# Fitting a nanobody to a PqqD family protein

The target is a PqqD family protein from an Omnitrophica bacterium. Its binding site combines a strand, the adjoining loops and a helical surface bearing both nonpolar and charged side chains.

Target sequence: MDKLKIIYARSHDLVEREIEGELIIVPLTSGIGDLEDELFSLNEIGRDVWARIDGKRRVSQIVEELKEIYQVERRKITTDVLGFLAELAKRKLIVEESPCQVT

Starting nanobody: QVQLVESGGGLVQAEGSLRLSCLVSGDGVTLDKIGWYRQAPGKQREFVARIFKDFMKIYADSVRGRFTISKDNSKKTLYLQMGSLQPEDTAVYYCRLEDGEVYWGQGTQVTVSS

Predicted starting complex, target first:
């Protein structure tokens, strides 16, 4: 219910490359992405979110850290990050971590 | 009310470049989910590139490294910079906006000759 408490981790089935200041993400398997042959390019803000998808930070922590960096309305940054994470998850570029996943 | 008008198409030699524009009009419209599609004669319309908010650009693999999508929110204009053009890029290029509903432009013809 509370999406701000979710912890995401990046999928292992992709390759990252930095080209001219943008982060390029290429899925390695056809089950990743929108089932089309797609390539993803993240700008500066997208890269900052992506770097924080580490299997440890809650979404709320990601939002708070981005608020420290960017001069964007509190509600707008929260909405944009949630929407962005939802798009990444829909394409299986990130996955939810279970709080009880380890021994 | 919401209108999308593409421009910038034309005839260009192979290995050439072209820049397409899509002017979006309508009150309260945001360019959060906007992109380009194309349709070659006798083929289905296919995805070219899309922007998601100010975070991410998504490209079809077939245009990877050759095309660059961008936008100017203040001018309500979407762009497609096309480089290293090949005859297989010949198509009508359509602007597509998703803002609650889906809107399409009328298209602009791009013809690449060898």

All structures and outcomes here are computed predictions of the interface, not measurements. Numbering is sequential along each chain and follows no antibody scheme.

The nanobody's CDR2 segment pairs its backbone with target Leu39, Ser41 and Asn43, while its side chains reach toward the helices. Each step mutates the incumbent, the best design so far, and mutations carry forward only where a new incumbent is declared.

## The CDR2 side chains

With leucine in place of Phe52, the nanobody is predicted to bind less strongly than the incumbent. The original ring lies against target Gly83, Phe84 and Glu87. Glycine leaves a flat patch on a helix, which a ring may cover better, although the variant's placement is uncertain.

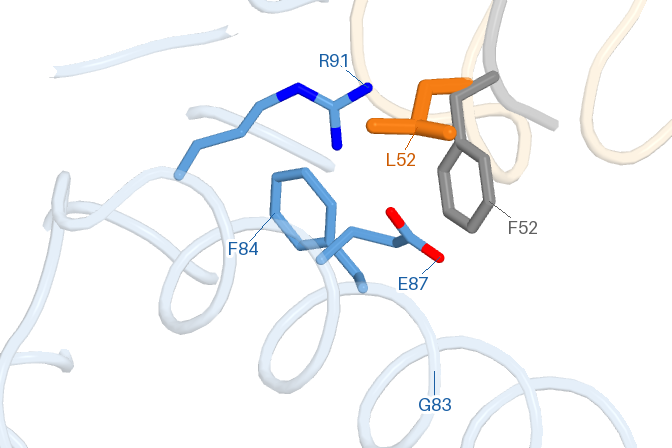
Leucine (orange) in place of Phe52 (gray), beside target Gly83, Phe84 and Glu87 (blue). Here and below, any dashes link polar atoms that lie close in one sampled model; a bond that most other predictions lack is treated as absent in the text.

Proline in place of both Phe55 and Met56 makes for a far worse predicted binder. Both original side chains meet nonpolar residues around target Phe84, and the Phe55 backbone hydrogen-bonds to target Asn43. No reliable pose emerges, plausibly because proline constrains the backbone and lacks an amide hydrogen.

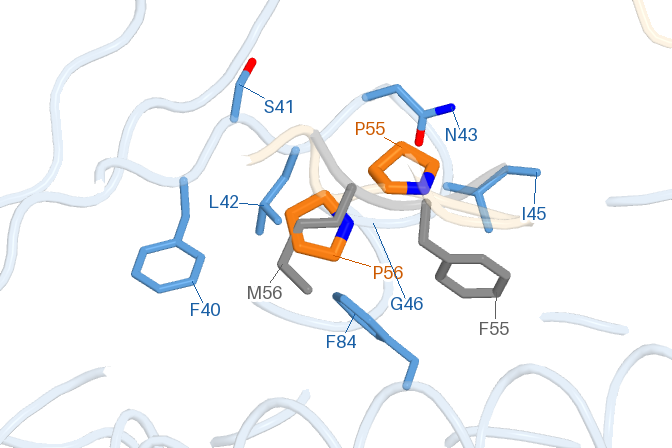
Prolines in place of Phe55 and Met56, overlaid on the incumbent's pose near target Asn43 and Phe84.

Tyrosine in place of Phe52, with leucine in place of Met56, impairs predicted binding. The flexible methionine fits among target Phe40, Leu42, Phe84 and Leu88. Leucine's branching or tyrosine's hydroxyl could be responsible, and the uncertain model cannot separate them.

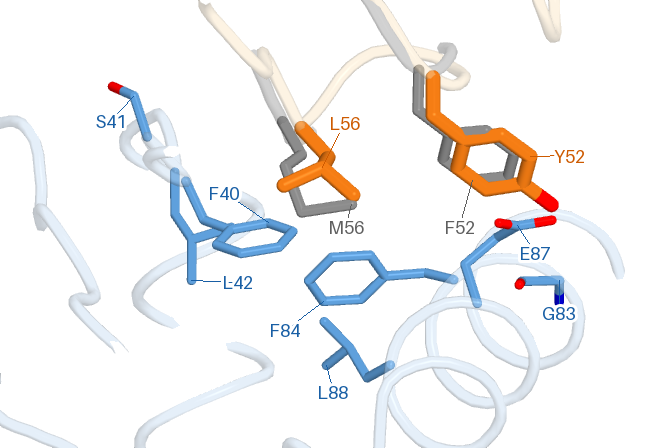
Tyrosine in place of Phe52 and leucine in place of Met56, near target Phe40, Phe84 and Glu87.

Given glutamate in place of Asp54 and asparagine in place of Ile58, the variant is expected to bind far less strongly. In the incumbent, Asp54 makes a backbone hydrogen bond with target Asn43, and Ile58 rests on target Glu38 and Phe40. Lost nonpolar packing is one possible cause, but the variant cannot be placed reliably.

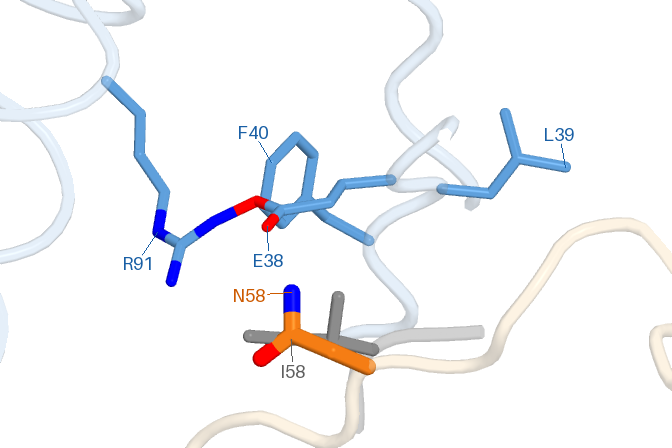
Asparagine in place of Ile58, beside target Glu38 and Phe40.

Isoleucine in place of Phe55, with serine in place of Lys57, makes for an essentially unchanged predicted binder. Backbone bonds to target Asn43 and Ser41 survive. Isoleucine gives up target Gly46 and Val49 but keeps Ile45, Asp80 and Phe84, while binder Asp54 gains a salt bridge to target Lys76. Gains and losses may cancel.

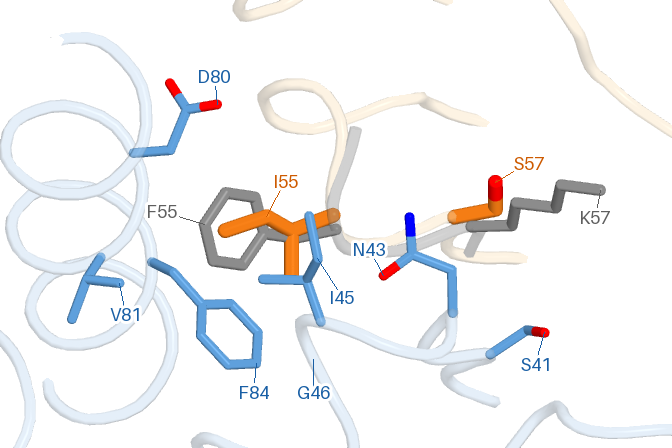
Isoleucine in place of Phe55 and serine in place of Lys57, near target Ser41, Ile45 and Phe84.

Tyrosine in place of Ile58 is worth a look, because it severely impairs predicted binding. The space beside target Glu38 and Phe40 may be too tight for a ring, though there is no dependable pose to confirm this.

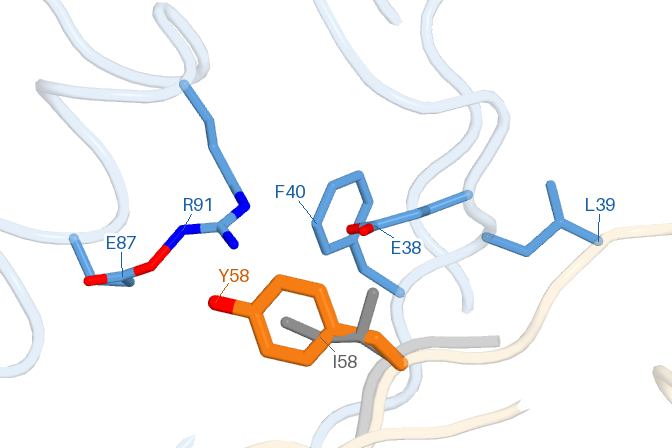
Tyrosine in place of Ile58, beside target Glu38, Phe40 and Arg91.

With glycine in place of Lys53 and valine in place of Ile58, modelled binding is weaker. Valine still reaches target Glu38 and Phe40, whereas glycine loses the salt bridge to target Asp80 and hardly meets that residue. The lost charge pair is the likelier cause, though this step does not isolate it.

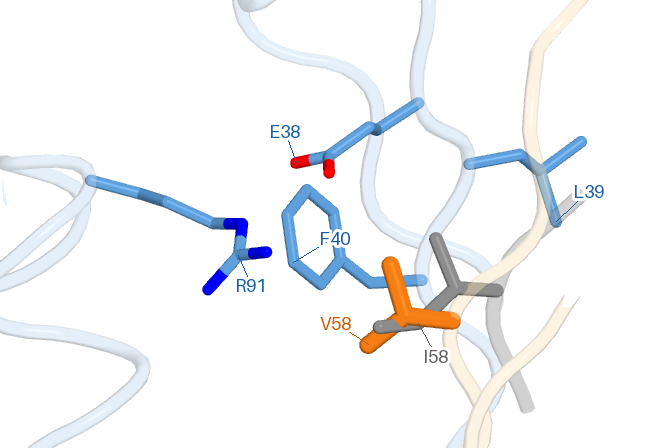
Valine in place of Ile58, beside target Glu38 and Phe40.

## The strand edge

Aspartate in place of Tyr59 makes for a worse predicted binder. The backbone bond to target Leu39 persists, but binder Phe55 loses touch with target Val49. An added negative charge may be unwelcome along a stretch that includes target Asp37 and Glu38.

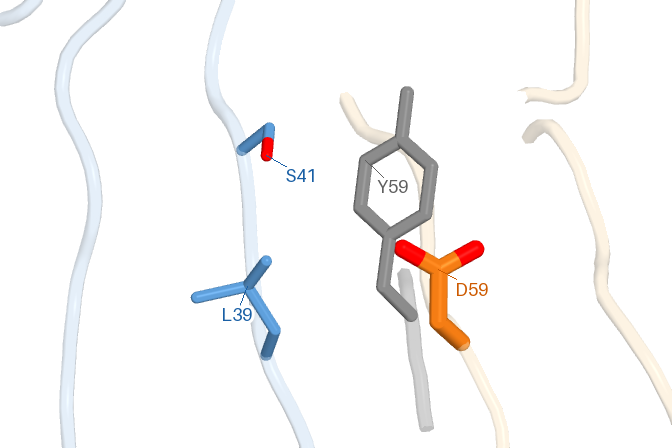
Aspartate in place of Tyr59, beside target Leu39 and Ser41.

## The helical face and its rim

Glutamine in place of Arg50, with leucine in place of Phe55, improves predicted binding. Arg50 sits near target Arg91, another positive charge, whereas neutral glutamine only grazes it. Leucine keeps the ring's contacts except target Val49. Relief of repulsion is a plausible explanation, even though binder Lys33 now approaches target Lys90. This double mutant becomes the incumbent.

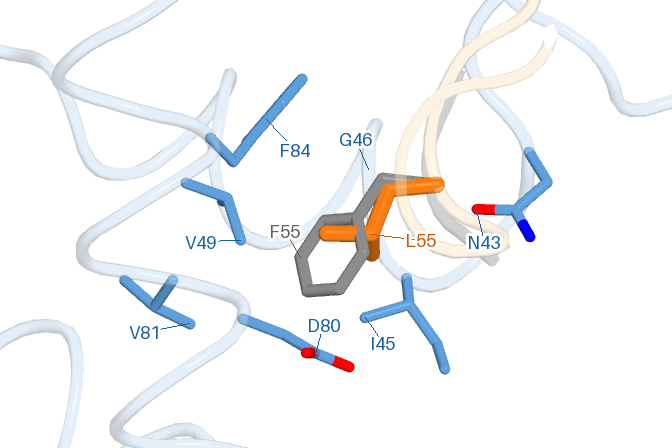
Leucine in place of Phe55, among target Ile45, Gly46, Val49 and Phe84.

With tyrosine in place of Met56, the variant is predicted to bind far less strongly than the new incumbent. Tyrosine retains target Phe84 but loses Phe40, Leu42 and Leu88, suggesting that a rigid ring cannot settle where the slender methionine does.

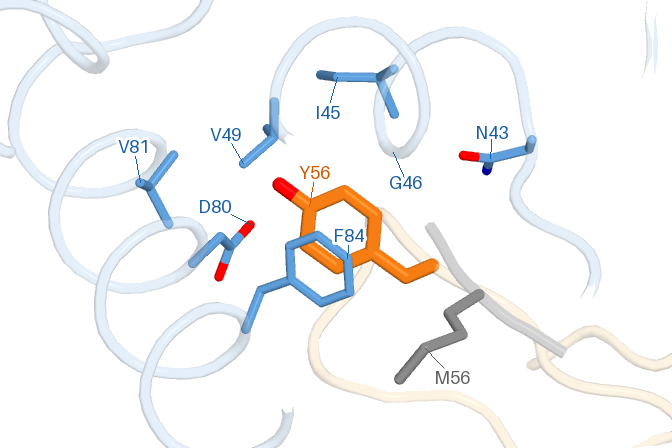
Tyrosine in place of Met56, with target Asn43, Ile45 and Phe84.

Tyrosine in place of Phe52, with asparagine in place of Lys53, makes for a worse computed binder. Tyrosine keeps target Glu87 but leaves Gly83 and Phe84. Asparagine trades the salt bridge with target Asp80 for a hydrogen bond to its backbone, and binder Phe47 parts from target Glu38. Either mutation could account for the decline.

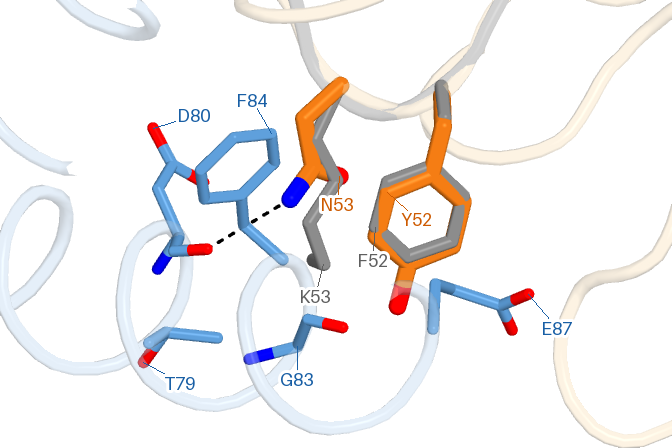
Tyrosine in place of Phe52 and asparagine in place of Lys53, along target Asp80, Gly83 and Glu87.

Glycine in place of Asp32, with aspartate in place of Leu55, greatly impairs predicted binding. Asp32, in CDR1, pairs with target Lys76 but also lies near Asp80, so its removal cuts both ways. Asp55 would bring a charge against target Ile45 and Phe84, probably at a cost, though the pose is unresolved.

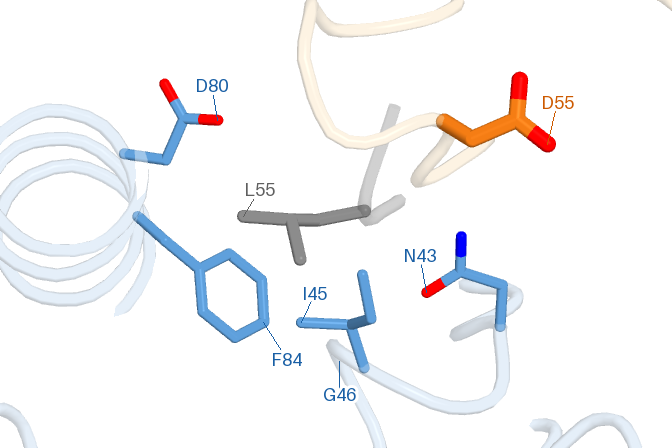
Aspartate in place of Leu55, overlaid on the incumbent's pose near target Ile45, Asp80 and Phe84.

With glutamate in place of Leu55 as the only mutation, expected binding is again far weaker. No trustworthy pose results, but an acid here suffices for the loss. Burial would strip water from the carboxylate and hold it near negatively charged target Asp80.

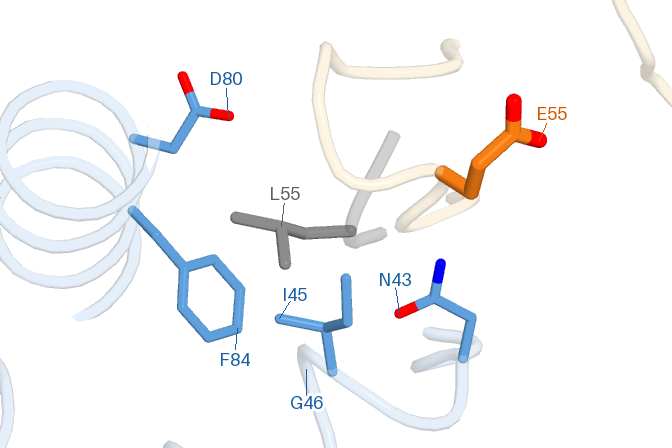
Glutamate in place of Leu55, overlaid on the incumbent's pose near target Ile45 and Asp80.

Asparagine in place of Phe52, with lysine in place of Ile58, makes for a far worse predicted binder. Polar groups replace the nonpolar cover over target Phe84 and Phe40, respectively, which may explain why no convincing complex appears.

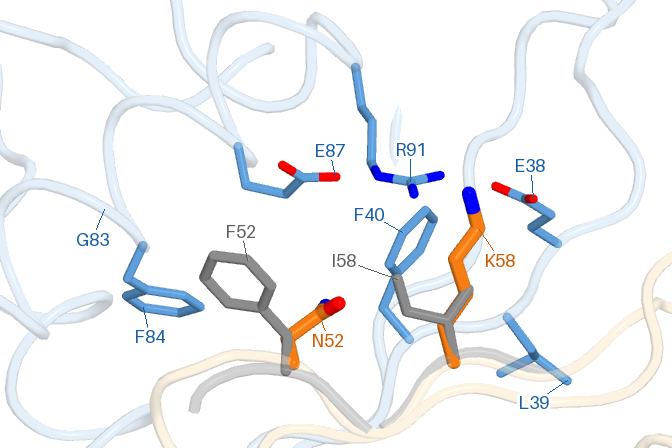
Asparagine in place of Phe52 and lysine in place of Ile58, overlaid on the incumbent's pose near target Phe40 and Phe84.

Leucine in place of Phe52 deserves a second look, because it impairs predicted binding in this incumbent too. Here the contacts can be read: leucine reaches target Glu87 but not Gly83 or Phe84. Tyrosine shows the same loss, so phenylalanine's particular shape seems to matter.

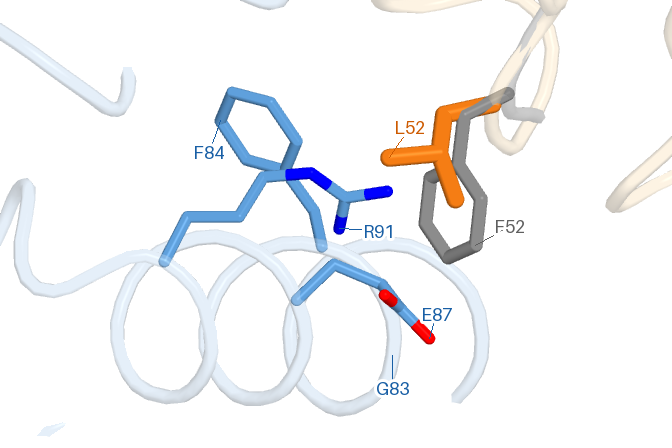
Leucine in place of Phe52, beside target Gly83, Phe84 and Glu87.

## Where the strand meets the helices

With phenylalanine in place of Leu55, the variant is predicted to bind about as strongly as the incumbent. The ring keeps leucine's contacts and adds target Val81, while binder Ile58 gains target Arg91. Since this variant differs from the starting nanobody only by Gln50, the earlier gain appears to come mainly from replacing Arg50.

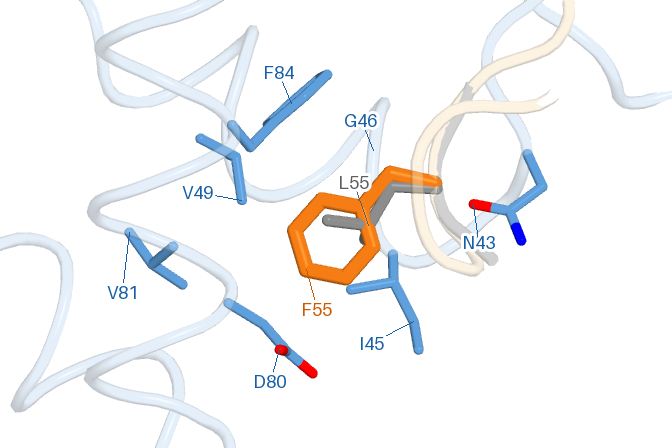
Phenylalanine in place of Leu55, among target Ile45, Val81 and Phe84.

Arginine in place of Lys53, with glutamine in place of Leu55, makes for a far worse modelled binder. Arginine preserves the charge that pairs with target Asp80, so suspicion falls on the polar glutamine facing target Ile45 and Phe84. With paired mutations and a doubtful pose, this remains an inference.

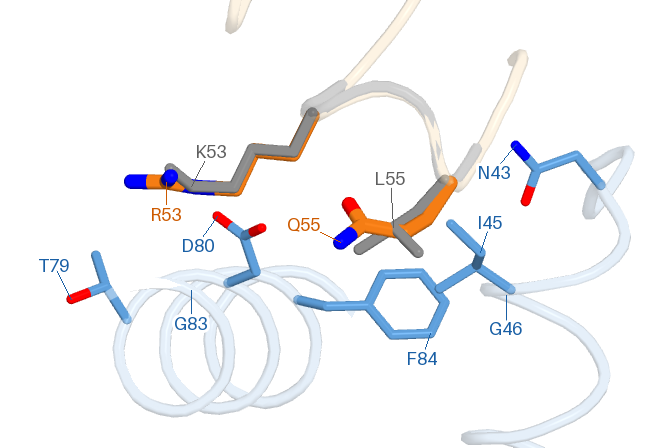
Arginine in place of Lys53 and glutamine in place of Leu55, near target Ile45, Asp80 and Phe84.

Serine in place of Tyr59 is instructive, because it scarcely moves predicted binding. The backbone bond to target Leu39 remains. The ring therefore seems dispensable, and aspartate's earlier penalty more likely reflects its charge than its small size.

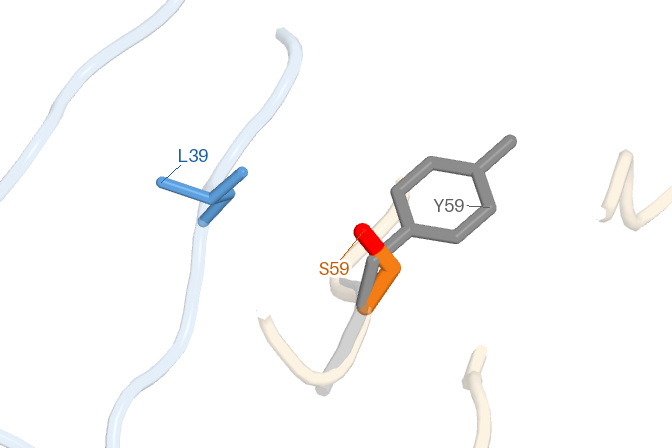
Serine in place of Tyr59, beside target Leu39.

With isoleucine in place of Leu55, the variant is predicted to bind more strongly and becomes the incumbent. It keeps the backbone bond to target Asn43 and the packing against Ile45, Asp80 and Phe84, but loses Gly46. Binder Met56 gains target Glu87. Branching nearer the backbone may suit the local shape, although the contacts do not clearly explain the gain, and none appears when isoleucine accompanies Ser57 in the starting nanobody.

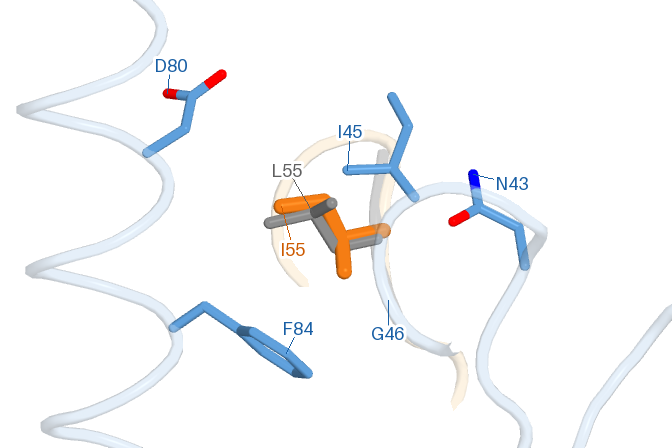
Isoleucine in place of Leu55, among target Asn43, Ile45, Asp80 and Phe84.

## The whole interface

The best design carries glutamine in place of Arg50 and isoleucine in place of Phe55. It is predicted to bind far better than the starting nanobody, with moderate confidence in the modelled interface.

Final sequence: QVQLVESGGGLVQAEGSLRLSCLVSGDGVTLDKIGWYRQAPGKQREFVAQIFKDIMKIYADSVRGRFTISKDNSKKTLYLQMGSLQPEDTAVYYCRLEDGEVYWGQGTQVTVSS

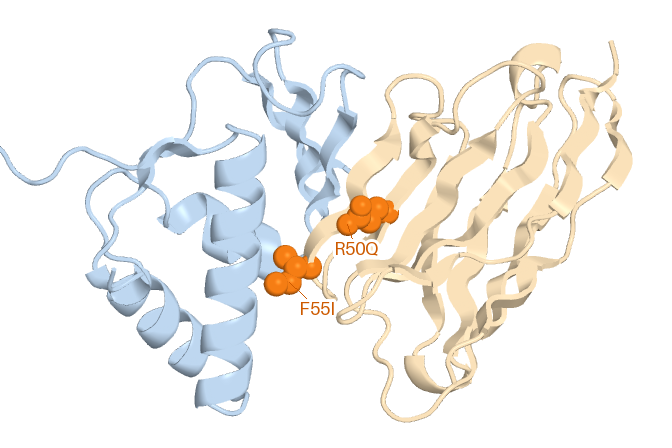
The final complex, with the target pale blue, the binder pale orange, and binder Gln50 and Ile55 as orange spheres.

The predictions favor a binder whose positions 55, 57, 59 and 61 pair backbone to backbone with target Asn43, Ser41, Leu39 and Asp37. Beside that pairing they favor closely fitted nonpolar side chains: phenylalanine at 52 over the helix, isoleucine at 55 (with leucine or phenylalanine tolerated), flexible methionine at 56 and isoleucine at 58. At the rim, they prefer lysine at 53 opposite target Asp80, and neutral glutamine over arginine at 50 near target Arg91.

The predictions disfavor acids at binder positions 55 and 59, tyrosine at 56 or 58, and leucine at 52. Paired mutations also caution against prolines at 55 and 56 and against polar replacements in the nonpolar patch.